Student: The target is a Pseudomonadota alpha-ribazole phosphatase, or possibly one domain of it: MALHLIRHTRPQIPEGICYGALDLDVGDSFVGEAEVLRRQMVCTYSGIYVSPLRRCLKLAEYLDLSFEVDERLREMDFGDWEGIPWSDINQGEIDSWASDIAGYCVPGGERFQDVIERVGDFLSGLPEGENLLITHSGVIKACWVQYGGRSVDDVANLSIDFGGYLSIPEGI

The starting design is an 83-residue minibinder: QELTAEERSEIKRRLAEFAREKYGAKVVALDGPDHILFFIRPKGLKRFFPIMLPITYSDEEEVYEELKEELRRRIEAILKEEQ

Predicted complex (target, then binder):
Amino acid sequence: MALHLIRHTRPQIPEGICYGALDLDVGDSFVGEAEVLRRQMVCTYSGIYVSPLRRCLKLAEYLDLSFEVDERLREMDFGDWEGIPWSDINQGEIDSWASDIAGYCVPGGERFQDVIERVGDFLSGLPEGENLLITHSGVIKACWVQYGGRSVDDVANLSIDFGGYLSIPEGI
Amino acid sequence: QELTAEERSEIKRRLAEFAREKYGAKVVALDGPDHILFFIRPKGLKRFFPIMLPITYSDEEEVYEELKEELRRRIEAILKEEQ
């Protein structure tokens, strides 16, 4: 038994821009990425849960899935940083954040610890069986913390492809 | 050919360790499939500096060696400017 995870496809935004809560549309590679995912989805899922953000919703709809939307699967809200190139964000705020990734609360946004907590709450209510989440990189990392037992520092090293499919085995 | 997510994770980890070992740095990494964005604070400095390293289409070891040299060059430039 495993938790199955999909990161949404590449969104329509320039590289290097901070985003989370911004409701970005899908990009030009959407169909190609979705068809690769379709071929990877051979499991029968007990439940399919999708972030309410349209980059996740459009993917679930394109794949013709029967799913539930859950607000707890939203990406981390980066507040006042949303839409700003990472290199242009206020230096003092970046320094504070880089010193405490989990605990720093982005102005107007949330902490990564808040994401971990709402994802843990969501996971606690999942039915038995193989469940699929269509969500975001931050939420997937939070799933590794909560379901996979990894530390925040461990998950910082994980790279997750746009349109990537992965599983966290039960008991790891 | 493109690097796998596992290969990119390993390169990111190795580059962060290089910066920590050689420069006593604090390192935070963000990434996409086409780049690694580091925020690096070398020992003795007060702030984190952004360093974006584009990932090329090559094998894992070749990509690592290219990015390590660029990272070294950029950190050395930061240290020179901040002295």
């Amino acid at each position: 038994m495993a938790l199955h995870l999909i990161r949404h496809t590449r969104p329509q935004i320039p590289e290097g821009i901070c985003y989370g809560a911004l409701d970005l549309d899908v990009g030009d590679s959407f169909v190609g990425e979705a068809e690769v995912l379709r071929r990877q989805m051979v499991c029968t899922y007990s439940g399919i849960y999708v972030s309410p953000l349209r980059r996740c919703l459009k993917l679930a709809e394109y794949l013709d899935l029967s799913f539930e939307v859950d607000e707890r699967l939203r990406e981390m809200d980066f507040g006042d940083w949303e839409g700003i190139p990472w290199s242009d964000i206020n230096q003092g705020e970046i320094d504070s954040w880089a010193s405490d990734i989990a605990g720093y609360c982005v102005p107007g946004g949330e902490r990564f610890q808040d994401v971990i907590e709402r994802v843990g709450d969501f996971l606690s209510g999942l039915p038995e069986g193989e469940n699929l989440l269509i969500t975001h990189s931050g939420v997937i990392k939070a799933c590794w913390v909560q379901y996979g037992g990894r530390s925040v520092d461990d998950v910082a090293n994980l790279s997750i492809d746009f349109g990537g499919y992965l599983s966290i085995p039960e008991g790891i | 050919q493109e690097l796998t997510a596992e290969e990119r994770s390993e390169i990111k980890r190795r580059l962060a360790e290089f910066a920590r070992e050689k420069y006593g740095a604090k390192v935070v990494a963000l990434d996409g499939p086409d780049h690694i964005l580091f925020f690096i604070r070398p020992k003795g400095l007060k702030r984190f500096f952004p360093i974006m390293l584009p990932i090329t289409y090559s094998d894992e070891e070749e990509v690592y060696e290219e990015l390590k040299e660029e990272l070294r060059r950029r950190i050395e430039a930061i240290l020179k400017e901040e002295q």

Where do they meet?

Tutor: The binder's first helix lies along the target's A156 to D161 stretch. Its strands cover a helical patch containing target W86, I94 and W97, and the loop between its first two strands reaches target R10, E15 and F162. All structures and outcomes here are unverified predictions from a structural model, not measurements.

Student: What does P33L do in that binder loop?

Tutor: Predicted binding is stronger. Proline rests only against target F162, whereas leucine also reaches R10, I13 and E15 and forms a backbone hydrogen bond with E15. The longer nonpolar side chain probably fills this spot better, and removing the proline ring frees the backbone. This variant becomes the parent sequence.

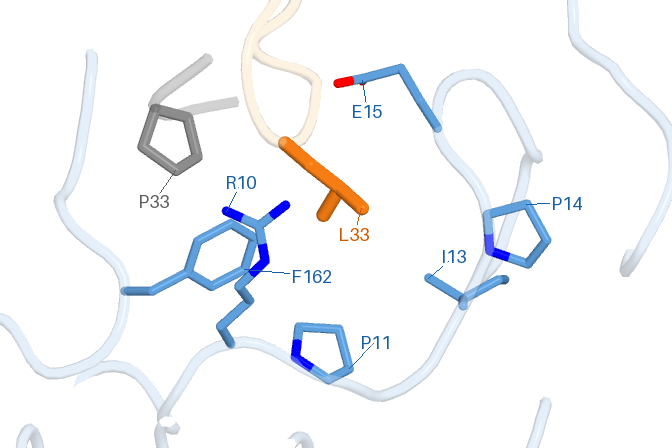
P33L near target R10, I13, E15 and F162, with the old binder laid onto the new pose, the old side chain gray, the new one orange and target residues blue. Each close-up shows one of several predicted models, with close polar atoms joined by dashes; the discussion ignores those that don't recur across predictions.

Student: And S9T+P50Y, in the first helix and third strand?

Tutor: This variant is predicted to bind more tightly. Threonine keeps serine's hydrogen bond to the backbone of target S159 and adds packing against L158, plausibly through its extra methyl group. Tyrosine keeps proline's contact with target S87 and also meets W86, a natural partner for an aromatic ring. Either could account for the gain, and both join P33L in the parent sequence.

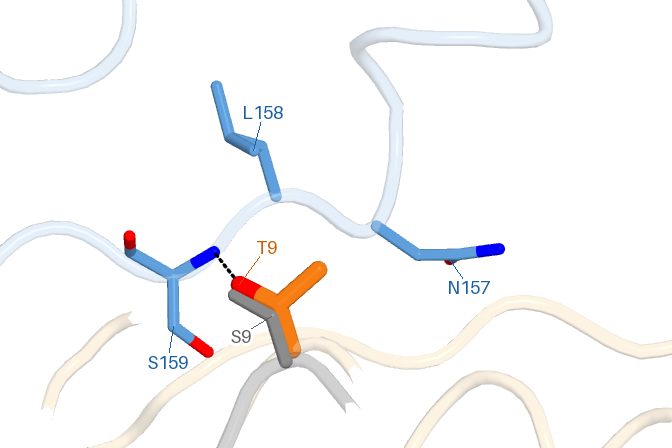
S9T beside target N157, L158 and S159.

Student: What about H35S+R41K, both in the second strand?

Tutor: Predicted affinity is about the same. Serine still hydrogen bonds to target E15, though histidine's packing and backbone bond there disappear. R41 only grazes target S99, and lysine finds no lasting partner. Binder A29 also loses its backbone bond to target N157, so these contacts seem dispensable here. The parent sequence stays.

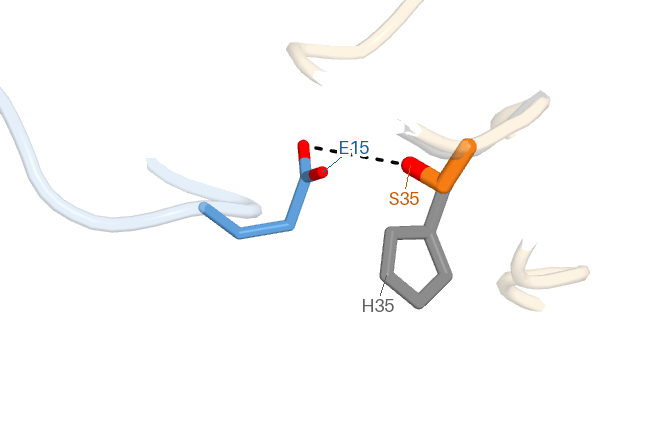
H35S beside target E15.

Student: How does E7Q fare in the first helix?

Tutor: Predicted binding is essentially unchanged. Neither glutamate nor glutamine makes steady contact with the target, which probably explains why removing the charge matters so little. E7 remains.

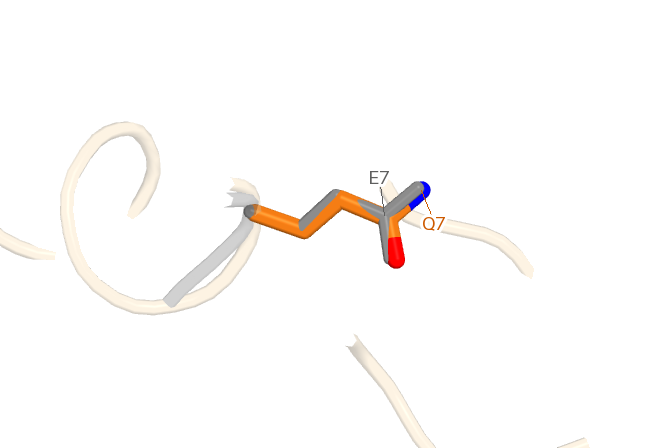
E7Q, with no target residue close enough to be drawn.

Student: And R41Q on its own?

Tutor: It is level with the parent sequence by the score, and is not kept. Arginine's light touch on target S99 goes, and glutamine makes no stable replacement. Together with the lysine variant, this suggests that position 41 contributes little.

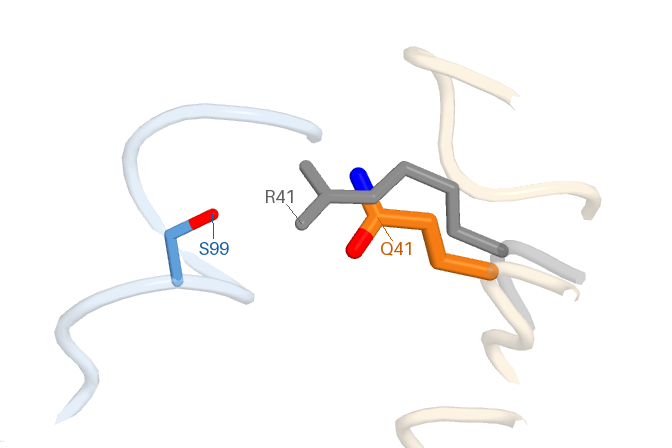
R41Q near target S99.

Student: What happens with L33F+F48L, in separate binder loops?

Tutor: The pair is predicted to destabilize the complex. Phenylalanine at 33 keeps leucine's contacts and adds target P11. Leucine at 48 still lies against target D95 and A98 and adds I94, but loses the backbone bond to D95. Binder R41 gains a salt bridge with D95, while binder H35 loses its backbone bond to E15 and R47 its hydrogen bond to Q91. The changed shapes may disturb both loops, but their effects cannot be separated. Neither is kept.

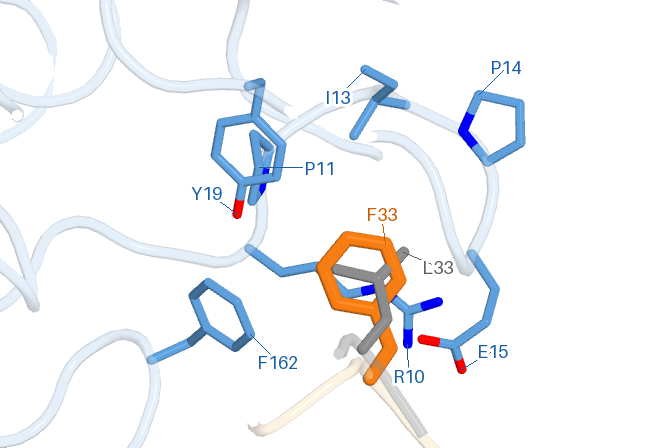
L33F among target R10, P11, I13, E15 and F162.

Student: What does F39N do in the second strand?

Tutor: Predicted affinity decreases sharply. F39 nestles against target W86, I94 and W97, a hydrophobic cluster well suited to an aromatic ring. With asparagine the binder adopts a different pose, in which residue 39 touches target L22 and D23 and hydrogen bonds to the D23 backbone. A small polar amide apparently cannot hold the original patch, so F39 stays.

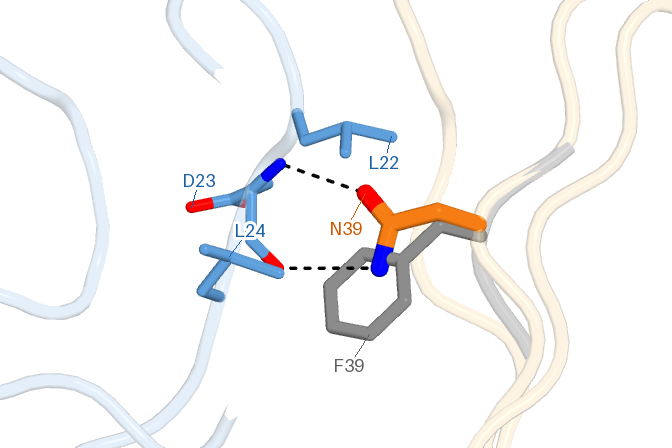
F39N near target L22, D23 and L24, with the old binder laid onto the new pose.

Student: How about T9N+F48W?

Tutor: Predicted affinity hardly moves. Asparagine preserves threonine's contact with target L158 and its bond to the S159 backbone, and also packs against S159. Tryptophan retains phenylalanine's backbone bonds to target Q91 and D95 and its packing on D95 and A98, adding a hydrogen bond to S99. A neutral polar residue at 9 and a larger aromatic at 48 seem acceptable together, but the extra contacts bring no net gain. The parent sequence stands.

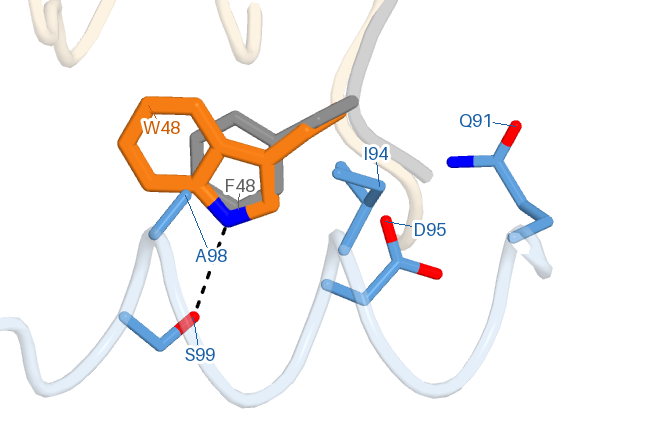
F48W beside target Q91, D95, A98 and S99.

Student: And T9D?

Tutor: Predicted binding is weaker, and T9 is retained. Aspartate keeps threonine's contacts with target L158 and S159 and adds packing on S159, much as asparagine does, so the contacts alone do not explain the decline. Charge may be the difference: a carboxylate is costly to shield from water beside a leucine, and the target's acidic D161 is in the same stretch.

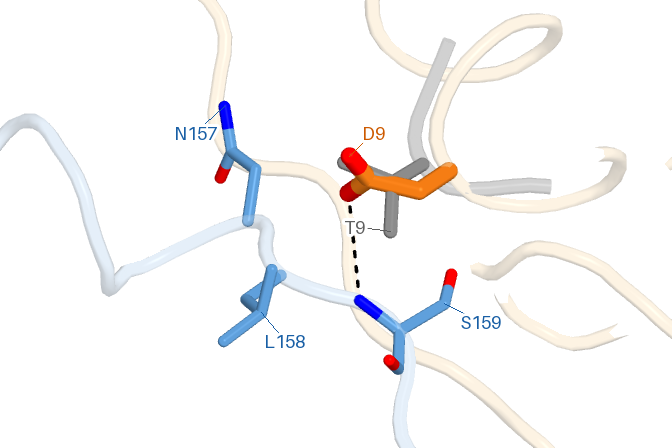
T9D beside target N157, L158 and S159.

Student: What comes of A5L+L33I, in the first helix and the loop after the first strand?

Tutor: This variant is inferior by the score and is set aside. Residue 5 trades contact with target S159 for D161. Isoleucine at 33 still touches target I13, E15 and F162, adds P11, and meets R10 through a backbone bond instead of packing. Binder K12 loses its hydrogen bonds to target N157 and S159, and binder R8 comes near the like-charged target R10. Extra bulk at 5 may displace the helix, although the altered branching at 33 could also matter.

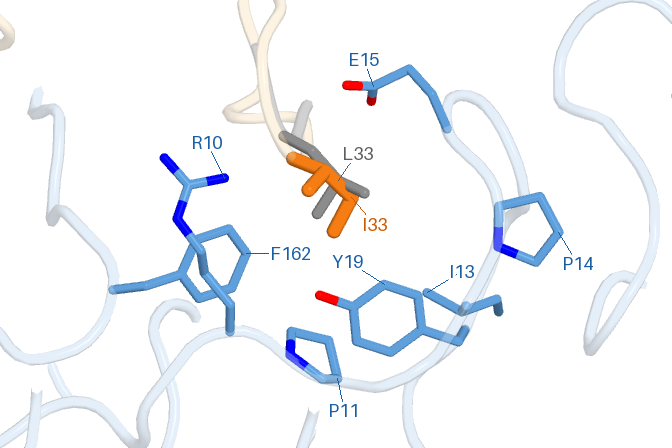
L33I among target R10, P11, I13, E15 and F162.

Student: What about R8L+K12Y, both in the first helix?

Tutor: The variant is predicted to bind more weakly. R8 packs against target S159 and forms a salt bridge with D161, whereas leucine merely brushes them. Tyrosine lies against target N157 and S159 but lacks lysine's hydrogen bonds to them. Binder D31 gains a salt bridge with target R7, evidently without making up the difference. This polar stretch seems to prefer the long basic side chains, though their separate contributions are unknown. Both original residues remain.

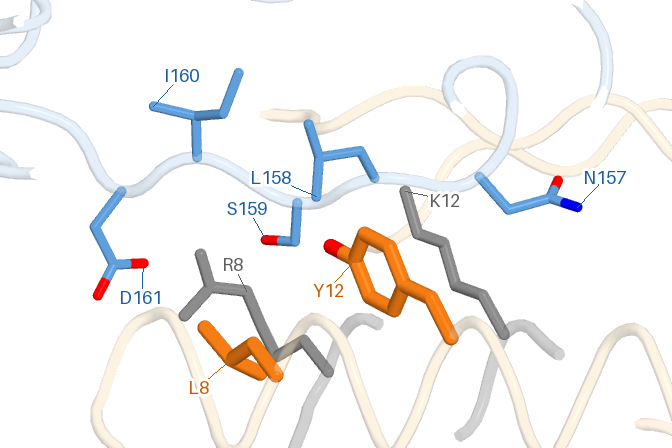
R8L+K12Y along target N157 to D161.

Student: And R13G+F48K?

Tutor: Predicted binding is far weaker, and no reliable pose emerges, so new contacts cannot be described. In the parent sequence, binder R13 has no steady target partner, but glycine could loosen its helix. Lysine replaces the ring that lies against target D95 and A98 with a flexible, charged chain. Either or both may be responsible, and neither is carried forward.

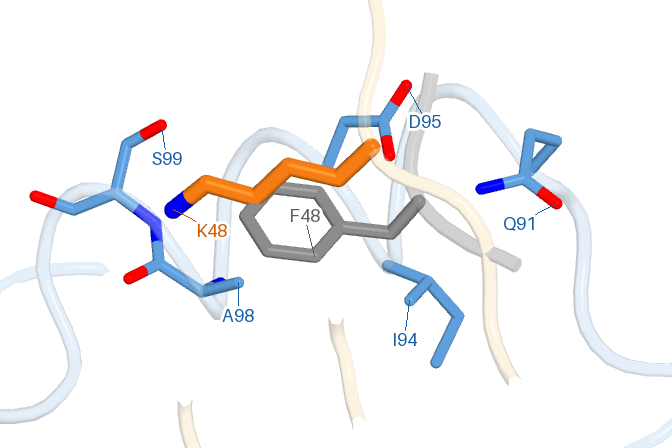
F48K with target Q91, I94, D95, A98 and S99.

Student: How does V28A do in the first strand?

Tutor: Predicted affinity stays about level. Valine touches target W97, A98 and I101, while alanine keeps only A98 and I101, and neighbouring binder A29 loses its backbone bond to target N157. Unlike F39, this position appears to tolerate a smaller side chain, perhaps because alanine is still nonpolar and binder L30 and F39 also cover W97. With no gain, V28 stays.

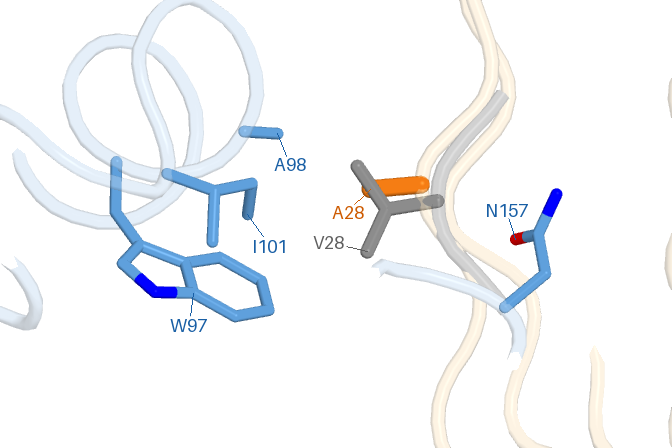
V28A near target W97, A98, I101 and N157.

Student: What does A5Y+F48L give?

Tutor: Predicted affinity decreases, so the parent sequence is unchanged. Tyrosine meets target D161 instead of S159, while binder R8 loses its salt bridge with D161 and T9 its packing against target L158. Leucine at 48 keeps the backbone bonds to target Q91 and D95 and the contact with A98, but swaps packing on D95 for I94. Both variants containing F48L fare worse, yet each has another substitution, and crowding at 5 is also plausible here.

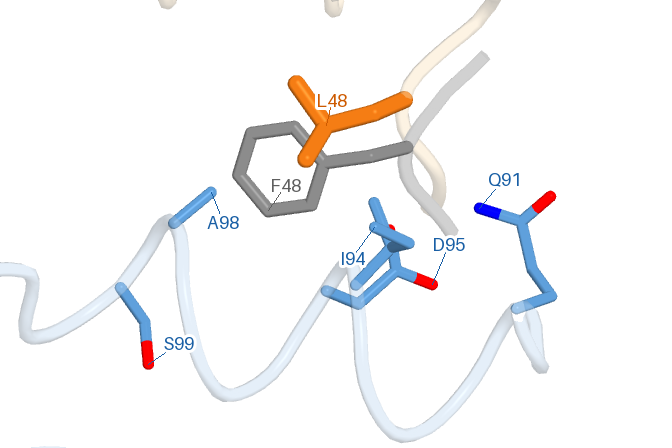
F48L beside target Q91, I94, D95 and A98.

Student: And A5E+L33P?

Tutor: Together they are predicted to destabilize the complex greatly, and are dropped. Glutamate extends from target S159 to I160 and D161, putting negative charges close together. Proline still touches target R10, E15 and F162, but loses I13 and the backbone bond to E15. Binder K12 also loses its hydrogen bonds to target N157 and S159. The earlier P33L result suggests that restoring proline costs something, and repulsion at 5 may add to it.

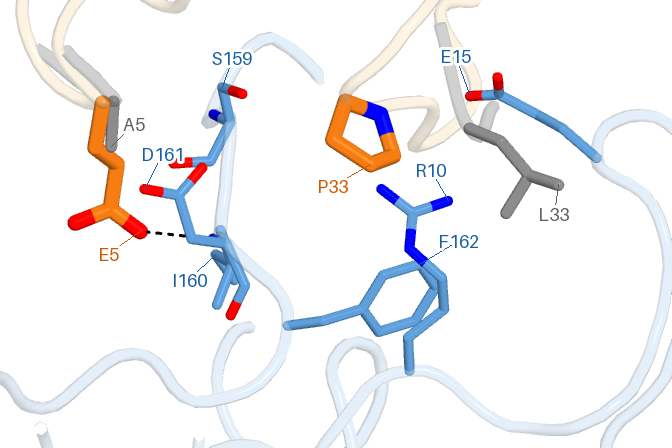
A5E+L33P near target R10, E15, S159, D161 and F162, with the old binder laid onto the new pose.

Student: What about A5T+D34V?

Tutor: Predicted binding is weaker. Threonine leaves target S159 for I160, D161 and G164, and hydrogen bonds to the F162 backbone, while binder T9 loses its hold on target L158 and S159. In the loop, valine keeps the backbone bond to target E15 and removes aspartate's like-charge encounter with it, but gives up the salt bridge with target R10. A shifted helix, the missing salt bridge or both could explain the result. Neither substitution is kept.

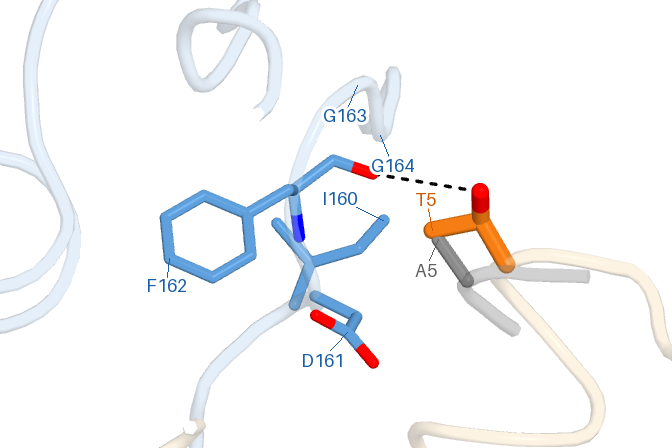
A5T near target I160, D161, F162 and G164, with the old binder laid onto the new pose.

Student: Which design is best overall?

Tutor: S9T+P33L+P50Y has a confidently modelled interface and is predicted to bind much more tightly than the starting design. Its sequence is: QELTAEERTEIKRRLAEFAREKYGAKVVALDGLDHILFFIRPKGLKRFFYIMLPITYSDEEEVYEELKEELRRRIEAILKEEQ

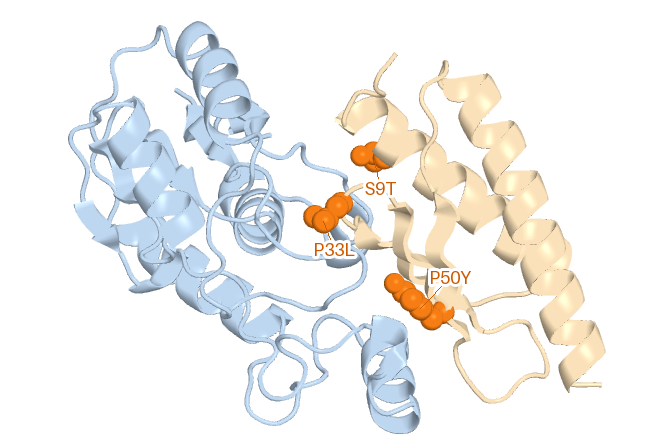
The whole final complex, with the target pale blue, the binder pale orange and side chains that differ from the start as orange spheres.

Student: So what does this target want from a binder?

Tutor: The predictions favor an aromatic F39 against target W86, I94 and W97, and leucine over proline at 33, beside target I13 and F162. They also favor T9 and Y50 as a pair, against target L158 and W86 respectively. Substitutions at binder 7, 28, 35 and 41 make little difference.

With less certainty, because the evidence comes from paired substitutions, they favor a small A5, basic R8 and K12 along target N157 to D161, an acidic D34 facing target R10, and an aromatic ring at 48. They argue against a small polar residue at 39, proline at 33 and negative charge at 9, and more tentatively against bulk or negative charge at 5 and glycine within the first helix.